Engineer: The target is an Smr domain-containing protein from Acholeplasma, possibly just one domain of it, and the binder is a nanobody.

Target sequence: MIRVIDVHDMDLFESTKLIRSLIEEKSKGILVIIHGYGSTSNQFKKLTEIRNIGRSRVKKGQLVISISGPELNDPLHRIKFTSDELSKLNSYIVNSGVTIMKK

Starting nanobody: QVQLVESGGGVVQPGRSLRLSCAASGFIGNIIRMGWYRQAPGKQRELVASILPIVDITNYADSVKGRFTISRDNSKNTMYLQMNSLKPEDTAVYYCATRQYGEVEAKRYWGQGTQVTVSS

Co-folded model of the target and the binder:
């Protein structure tokens, strides 16, 4: 199951707490986090922290993969997803303000 | 396919209380953020209070802190705004709203609004 979660207008604390909670749920699937690309220092800090959370949770084994939208273009990343998942995710390849997390 | 219906607005004297309700129907399990906004004539809509249910965060506008309380009854899919010590400055149309996650795109829903008038 793919869940599209828009945190663009949430502050750093709200968005990171929400994302950690969603990763920690037992359910499997994909989280598409729409956080925006950092046009301000606060937005860039939010983008950076969400991507750091993703990488840390991959290392902990809670996520299979965590990538930006454009990184879905890499064949080594694409093999982590089914054909049906890719058909729904391909539109995010042009969006640097998105992080894709697979649980 | 969420429908939000506000109730509980009215005309009251300064210092009195009102309780607004927001009943949600349809799809209710995917709420990221829910809350109350208000818009006075000639003003921009402003956030009054919100809940992030998944992480249990509650926020209030500075102008209502200590006077208003947002709450939720999960068994009835209903959100409330308890408004105490009402002032003429609280006069506005009050809207409930939700932000939800979706499979294709994020979703945002608004109620039609309920008028609150505080006057002597």
């Amino acid at each position: 199951m793919i869940r599209v979660i828009d945190v663009h207008d949430m502050d750093l604390f709200e968005s990171t707490k929400l994302i950690r909670s969603l990763i920690e749920e037992k359910s499997k699937g994909i989280l598409v986090i729409i956080h925006g690309y950092g046009s301000t220092s606060n937005q860039f800090k939010k983008l950076t922290e969400i991507r750091n959370i993703g990488r840390s949770r991959v290392k902990k084994g809670q996520l299979v993969i965590s990538i930006s939208g454009p990184e879905l273009n890499d064949p080594l990343h694409r093999i982590k997803f089914t054909s049906d998942e890719l058909s729904k995710l391909n539109s995010y390849i042009v969006n640097s303000g998105v992080t894709i997390m697979k649980k | 396919q969420v429908q939000l219906v506000e109730s509980g607005g009215g005309v009251v004297q300064p210092g009195r209380s009102l309780r607004l309700s927001c009943a949600a129907s349809g799809f209710i399990g995917n709420i990221i953020r829910m809350g109350w906004y208000r818009q006075a004539p000639g003003k921009q809509r402003e956030l009054v209070a919100s809940i992030l249910p998944i992480v249990d965060i509650t926020n209030y506008a500075d102008s209502v802190k200590g006077r208003f309380t947002i709450s939720r009854d999960n068994s009835k899919n209903t959100m409330y705004l308890q408004m105490n010590s009402l002032k003429p400055e609280d006069t506005a149309v009050y809207y409930c709203a939700t932000r939800q996650y979706g499979e294709v795109e994020a979703k945002r829903y608004w109620g039609q609004g309920t008028q609150v008038t505080v006057s002597s």

Where does the nanobody sit?

Analyst: Every structure and binding effect here is a prediction, and nothing is measured. Numbering is sequential along each chain, with no antibody scheme. The site spans the target's first strand, Ile2 to Asp6, a loop carrying Asp9, Met10 and Asp11, and a helix presenting Phe13, Glu14, Lys17 and Leu18. The nanobody's CDR2 lies against the helix, while CDR3 runs along the strand. Each mutant is compared with the reference, meaning the best design so far.

Engineer: What happens with Leu52→Pro and Asn59→Pro in CDR2?

Analyst: In the reference, Leu52 rests against target Met10 and Glu14, and Asn59 hydrogen-bonds to that glutamate. The pair is expected to hurt badly. No reliable binding pose emerges, so there are no new contacts to read. Proline restricts the backbone and lacks an amide hydrogen, which may distort CDR2, but the effect cannot be assigned to either replacement.

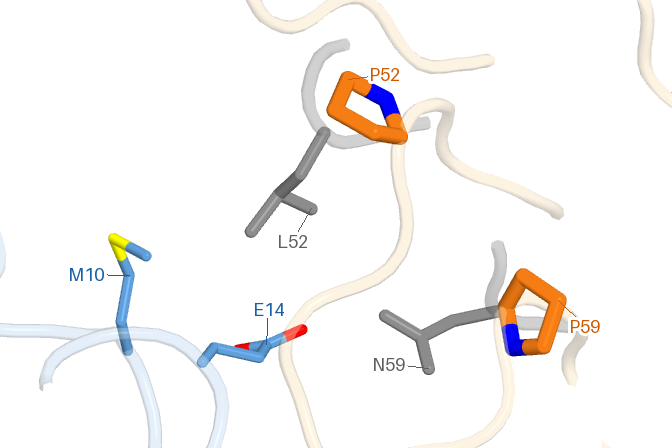
Leu52→Pro and Asn59→Pro laid onto the reference pose near target Met10 and Glu14, with old side chains gray, new ones orange and target residues blue. In every panel, a dashed line is a polar contact in that particular model; some don't hold up in repeat predictions, and the text doesn't count them.

Engineer: And Val55→Trp?

Analyst: Val55 sits against Lys17 and Leu18 of the target helix. Tryptophan there is expected to hurt. It contacts target Leu18 and Ser21, while binder Ile54 loses Leu18. Binder Asn59 moves its hydrogen bond from target Glu14 to Asp11, and binder Ser50 picks up Glu14. The bulky ring probably changes how CDR2 seats on the helix.

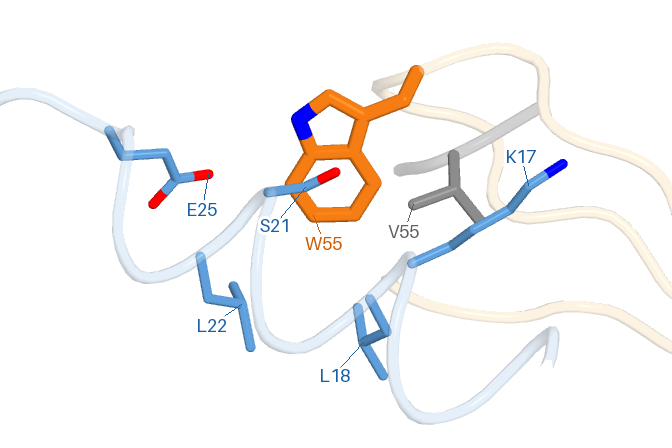
Val55→Trp with target Lys17, Leu18, Ser21, Leu22 and Glu25.

Engineer: What about Val104→Glu in CDR3?

Analyst: Val104 only grazes target Val4 and Tyr92. This replacement is expected to hurt. The glutamate still brushes Val4, but the pose shifts. Binder Ile31 reaches target Leu18 and Leu22, and binder Val55 gains a backbone hydrogen bond to Lys17. Meanwhile binder Ile32, Leu52 and Tyr101 lose target Ile5, Glu14 and Arg3, respectively. A charge may be unwelcome beside the target's nonpolar valine.

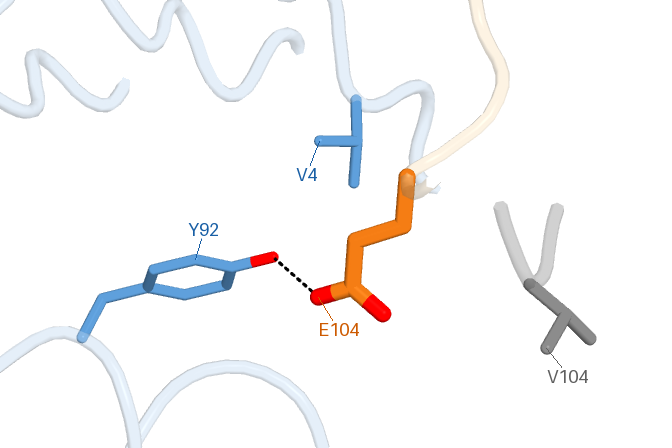
Val104→Glu near target Val4 and Tyr92, with the old binder laid onto the new pose.

Engineer: How does Leu52→Tyr with Ile54→Thr fare?

Analyst: Leu52 contacts target Met10 and Glu14, and Ile54 leans on target Leu18. Together the replacements are expected to hurt severely, and the nanobody cannot be placed with confidence. Tyrosine may crowd the helix, or the smaller, polar threonine may cover Leu18 poorly. This mutant does not separate those possibilities.

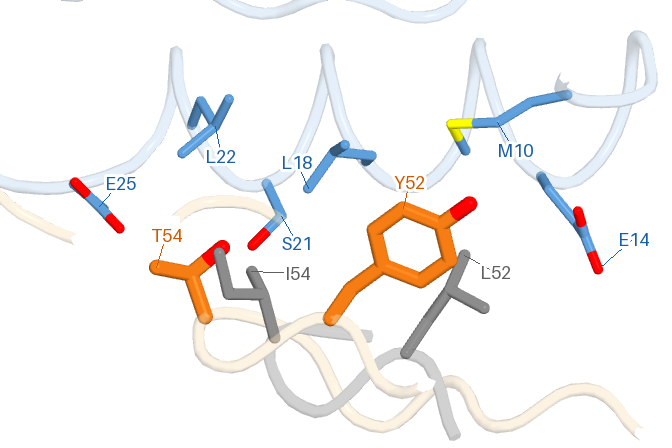
Leu52→Tyr and Ile54→Thr with target residues including Met10, Glu14 and Leu18.

Engineer: Take Leu52→His together with Ile57→Trp.

Analyst: Alongside Leu52 on target Met10 and Glu14, Ile57 lies across target Phe13, Glu14 and Lys17. The combination is expected to hurt greatly, leaving no dependable pose. Both replacements put rigid rings where aliphatic side chains meet the helix, so a poor fit is plausible at either position.

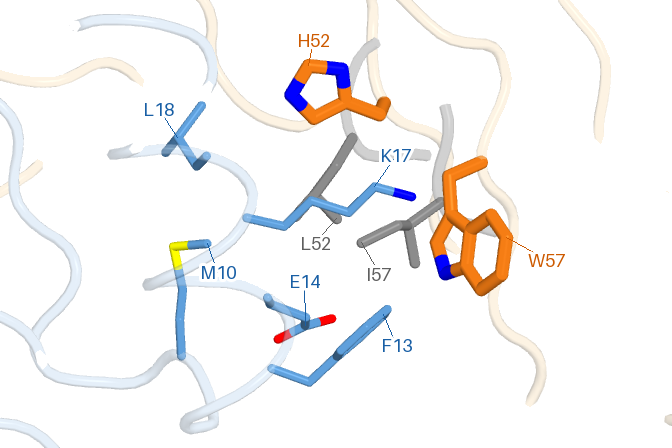
Leu52→His and Ile57→Trp laid onto the reference pose, with target Met10, Phe13, Glu14, Lys17 and Leu18.

Engineer: What does Val55→Leu do?

Analyst: It adds one carbon to the side chain touching target Lys17 and Leu18. That is expected to hurt a great deal, and the complex becomes too uncertain to interpret. Size alone cannot explain it, since the larger tryptophan costs less. Valine's compact shape, branched close to the backbone, may be what suits this spot.

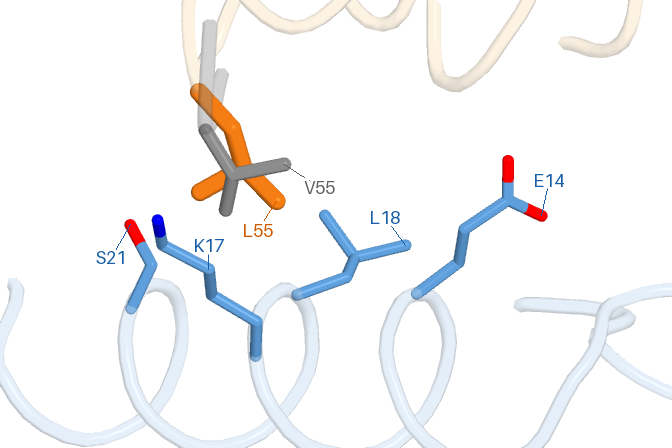
Val55→Leu with target Glu14, Lys17, Leu18 and Ser21.

Engineer: And Ile57→Thr with Ala106→Leu?

Analyst: Ile57 covers target Phe13, Glu14 and Lys17, while Ala106 in CDR3 just skims target Val4 and Asp6. These replacements are expected to hurt heavily, with no credible pose. Threonine could give up nonpolar contact with the helix, and leucine could crowd the strand, but neither is seen alone.

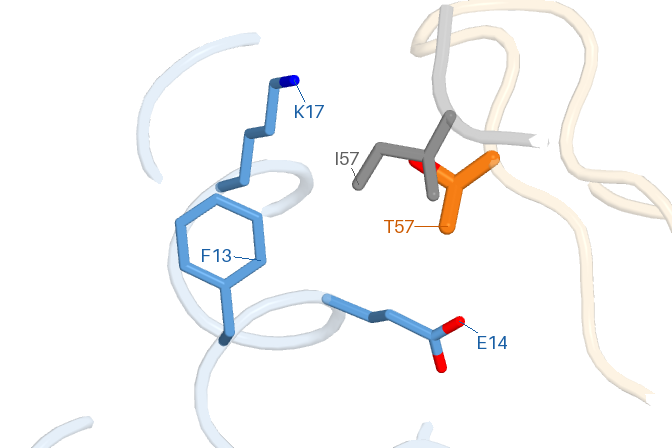
Ile57→Thr with target Phe13, Glu14 and Lys17.

Engineer: What about Leu52→Asp by itself?

Analyst: This exchanges the leucine lying on target Met10 and Glu14 for a short acid. Even alone, it is expected to hurt badly. No trustworthy pose remains, but the chemistry suggests a cause: a carboxylate would offer little to the methionine and would repel the glutamate.

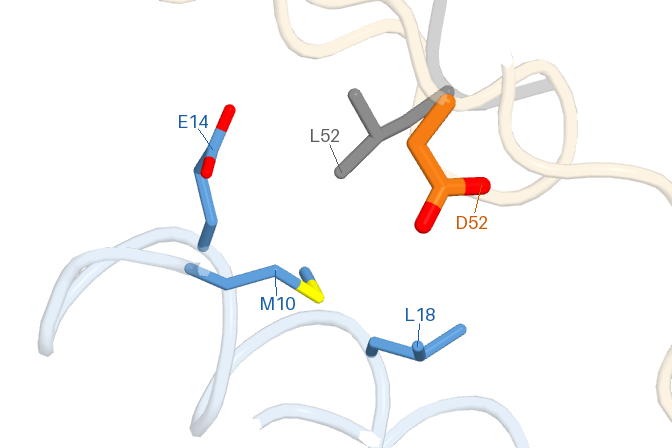
Leu52→Asp with target Met10, Glu14 and Leu18.

Engineer: How about Arg99→Lys in CDR3?

Analyst: Arg99 forms a salt bridge with target Asp9. Lysine is expected to help, and this mutant becomes the reference. It keeps the bridge and adds a hydrogen bond to the backbone of target Asp6, while binder Ile32 gains contact with target Met10 and Leu18. The smaller charged tip probably fits this corner better than arginine's broad, flat group.

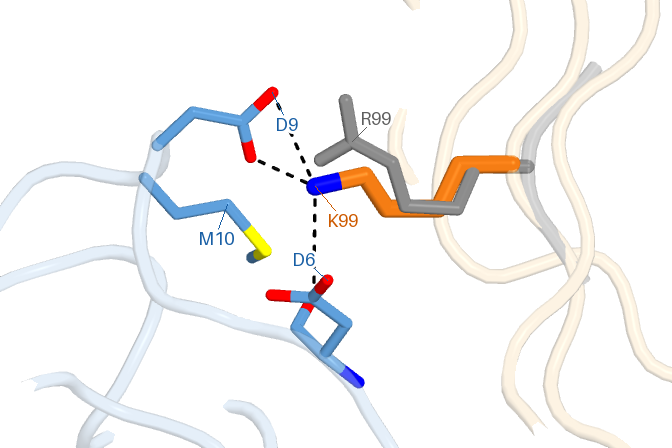
Arg99→Lys with target Asp6, Asp9 and Met10.

Engineer: With Lys99 in place, what comes of Tyr101→Lys and Glu103→Lys?

Analyst: Tyr101 lies on target Arg3 and Ile5, and in this reference Glu103 lightly touches target Ile2 and Val4. The two lysines are expected to hurt severely, and no convincing pose results. Losing the aromatic ring could be responsible, as could adding positive charge near target Arg3.

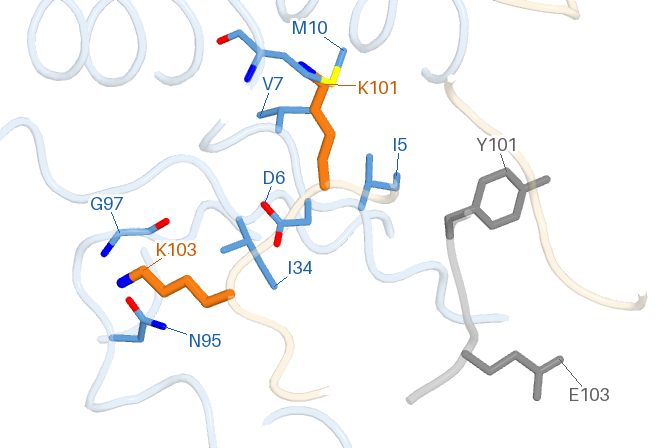
Tyr101→Lys and Glu103→Lys laid onto the reference pose, with target residues including Ile5, Asp6, Val7 and Met10.

Engineer: And Ile54→Tyr with Gly102→Val?

Analyst: Ile54 touches target Leu18, and Gly102 makes a backbone-to-backbone hydrogen bond with target Val4. Changing both is expected to hurt greatly, leaving the binding mode unresolved. Valine may disturb a backbone pairing that glycine accommodates easily, or tyrosine may be too large beside the helix.

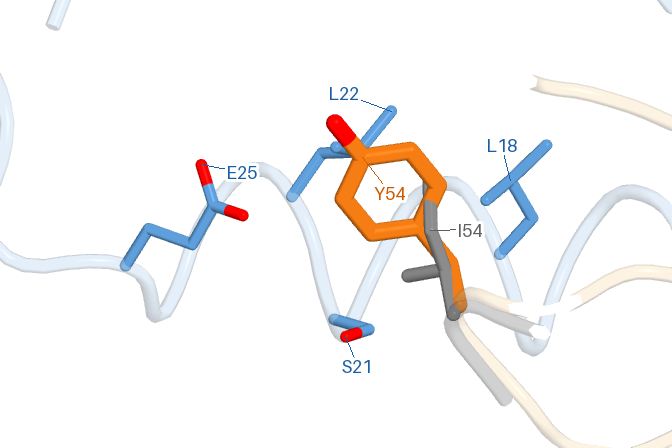
Ile54→Tyr with target Leu18, Ser21, Leu22 and Glu25.

Engineer: What does Tyr101→Phe do?

Analyst: It removes the hydroxyl from the ring resting on target Arg3 and Ile5. That is expected to make little difference, so the reference stays. Phenylalanine keeps those contacts and reaches target Leu22. Binder Arg33 gains a salt bridge with target Asp9, while binder Ile32 loses Met10 and Leu18. The hydroxyl appears dispensable.

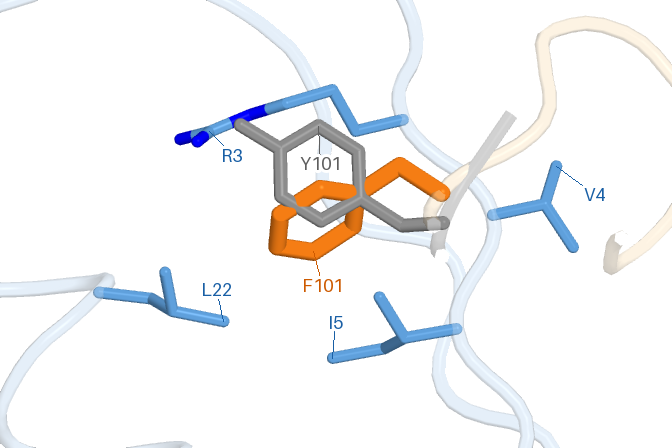
Tyr101→Phe with target Arg3, Val4, Ile5 and Leu22.

Engineer: And Asn59→His?

Analyst: Asn59 hydrogen-bonds to target Glu14. Histidine in its place is expected to hurt. It hardly reaches the glutamate, and binder Ile32 comes away from target Met10 and Leu18. The ring presumably cannot put a hydrogen-bond donor where the amide does.

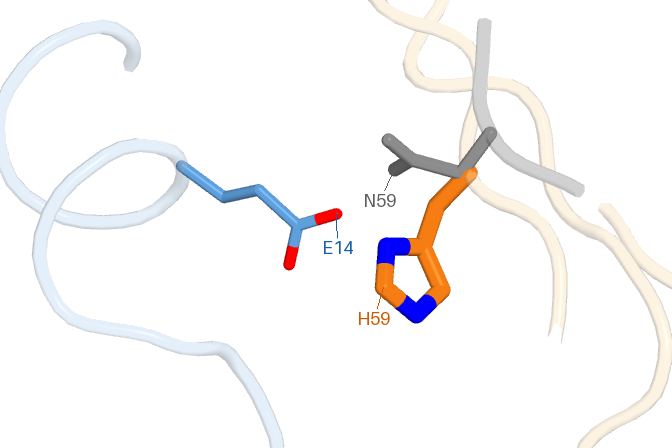
Asn59→His with target Glu14.

Engineer: What does Tyr101→Trp do?

Analyst: It enlarges the ring that sits on target Arg3 and Ile5. This is expected to help, and Trp101 joins Lys99 in the reference. The indole contacts target Met1 and Arg3, and binder Ala106 settles against target Val4. Since phenylalanine and tyrosine fare alike, the benefit likely comes from a broader ring covering more of the target's N-terminus.

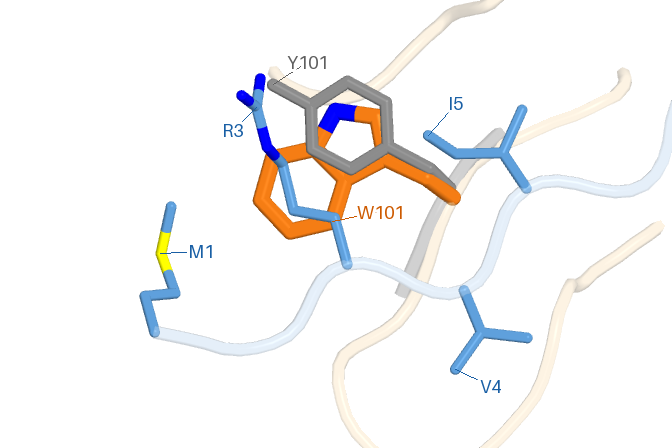
Tyr101→Trp with target Met1, Arg3, Val4 and Ile5.

Engineer: How about Arg33→His in CDR1, together with Leu52→Val?

Analyst: In the current reference, Arg33 forms a salt bridge with target Glu14, and Leu52 rests against the same residue. The pair is expected to help, and both are carried forward. His33 lies against target Met10, and Val52 against Glu14 and Leu18. Target Glu14 gains a hydrogen bond from binder Ser50 and contact with Ile57, but loses its bond to Asn59. Binder Ile32 gives up target Ile5 and Met10. Valine remains aliphatic without proline's backbone constraint, and the smaller side chains may let the loops settle better, though neither replacement can take the credit alone.

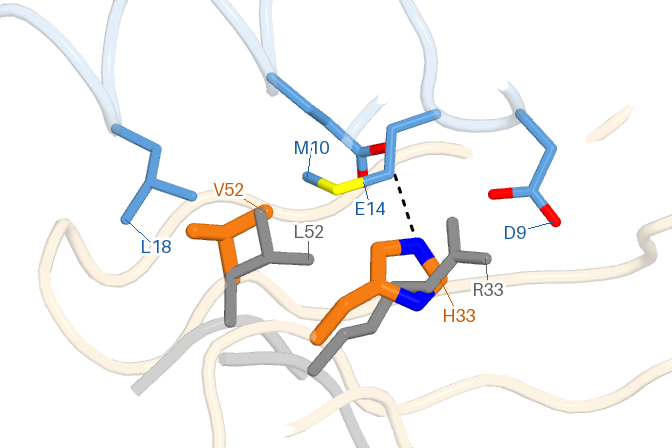
Arg33→His and Leu52→Val with target Asp9, Met10, Glu14 and Leu18.

Engineer: And Ile51→Arg?

Analyst: Ile51 has only glancing contact with target Glu14. The replacement is expected to be roughly neutral and is not kept. Arginine also just brushes the glutamate, without a salt bridge, probably because this position is poorly placed to bring the charges together.

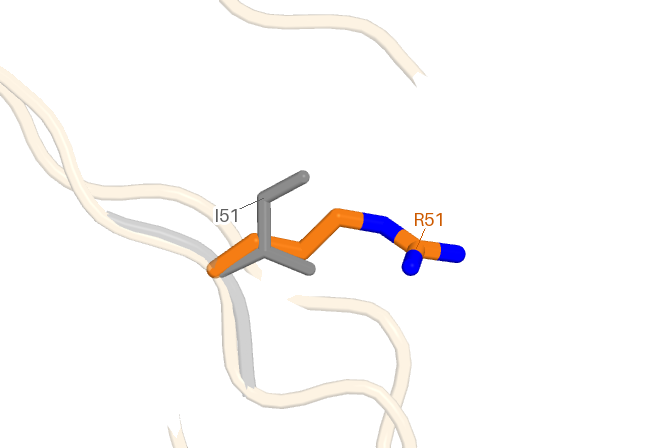
Ile51→Arg, with no target residue close enough to be drawn.

Engineer: Which design comes out best overall?

Analyst: The one carrying Arg33→His, Leu52→Val, Arg99→Lys and Tyr101→Trp. Relative to the start, that set is expected to help greatly, and its predicted interface is confident.

Final nanobody: QVQLVESGGGVVQPGRSLRLSCAASGFIGNIIHMGWYRQAPGKQRELVASIVPIVDITNYADSVKGRFTISRDNSKNTMYLQMNSLKPEDTAVYYCATKQWGEVEAKRYWGQGTQVTVSS

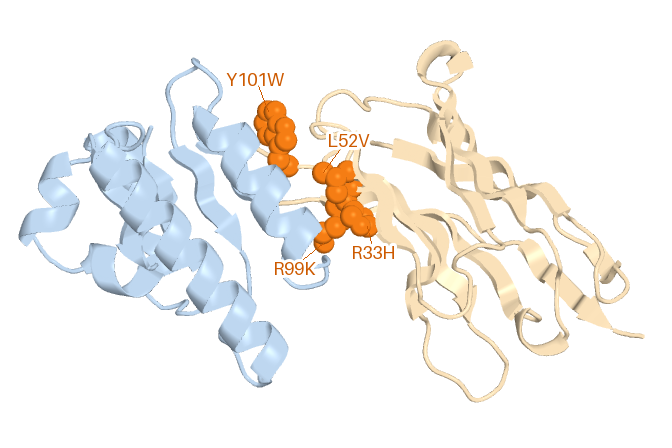
The whole final complex, with the target pale blue, the binder pale orange and the side chains that differ from the start as orange spheres.

Engineer: So what does this target want from a binder?

Analyst: Along the target's strand, the predictions favor a broad aromatic at binder position 101, with tryptophan covering Met1, Arg3 and Ile5. The best design keeps Gly102 paired with the backbone of target Val4, and a small Ala106 against Val4 and Asp6. At the acidic loop, lysine is favored at binder position 99, reaching both Asp9 and the Asp6 backbone, while binder Arg108 also bridges to Asp9.

On the helix, the predictions favor branched aliphatic side chains: binder Ile32, Val52, Ile54, Val55 and Ile57 together cover target Phe13, Glu14, Lys17 and Leu18. Val52 is supported only alongside His33, which meets target Met10. A small hydrogen-bond donor, binder Ser50 or Asn59, suits target Glu14.

The predictions disfavor aspartate at binder position 52, glutamate at 104, leucine or tryptophan at 55, and histidine at 59. On the weaker evidence of paired replacements, they also argue against prolines in CDR2, aromatic rings at 52, 54 or 57, threonine at 54 or 57, lysines at 101 and 103, and added bulk at 102 or 106.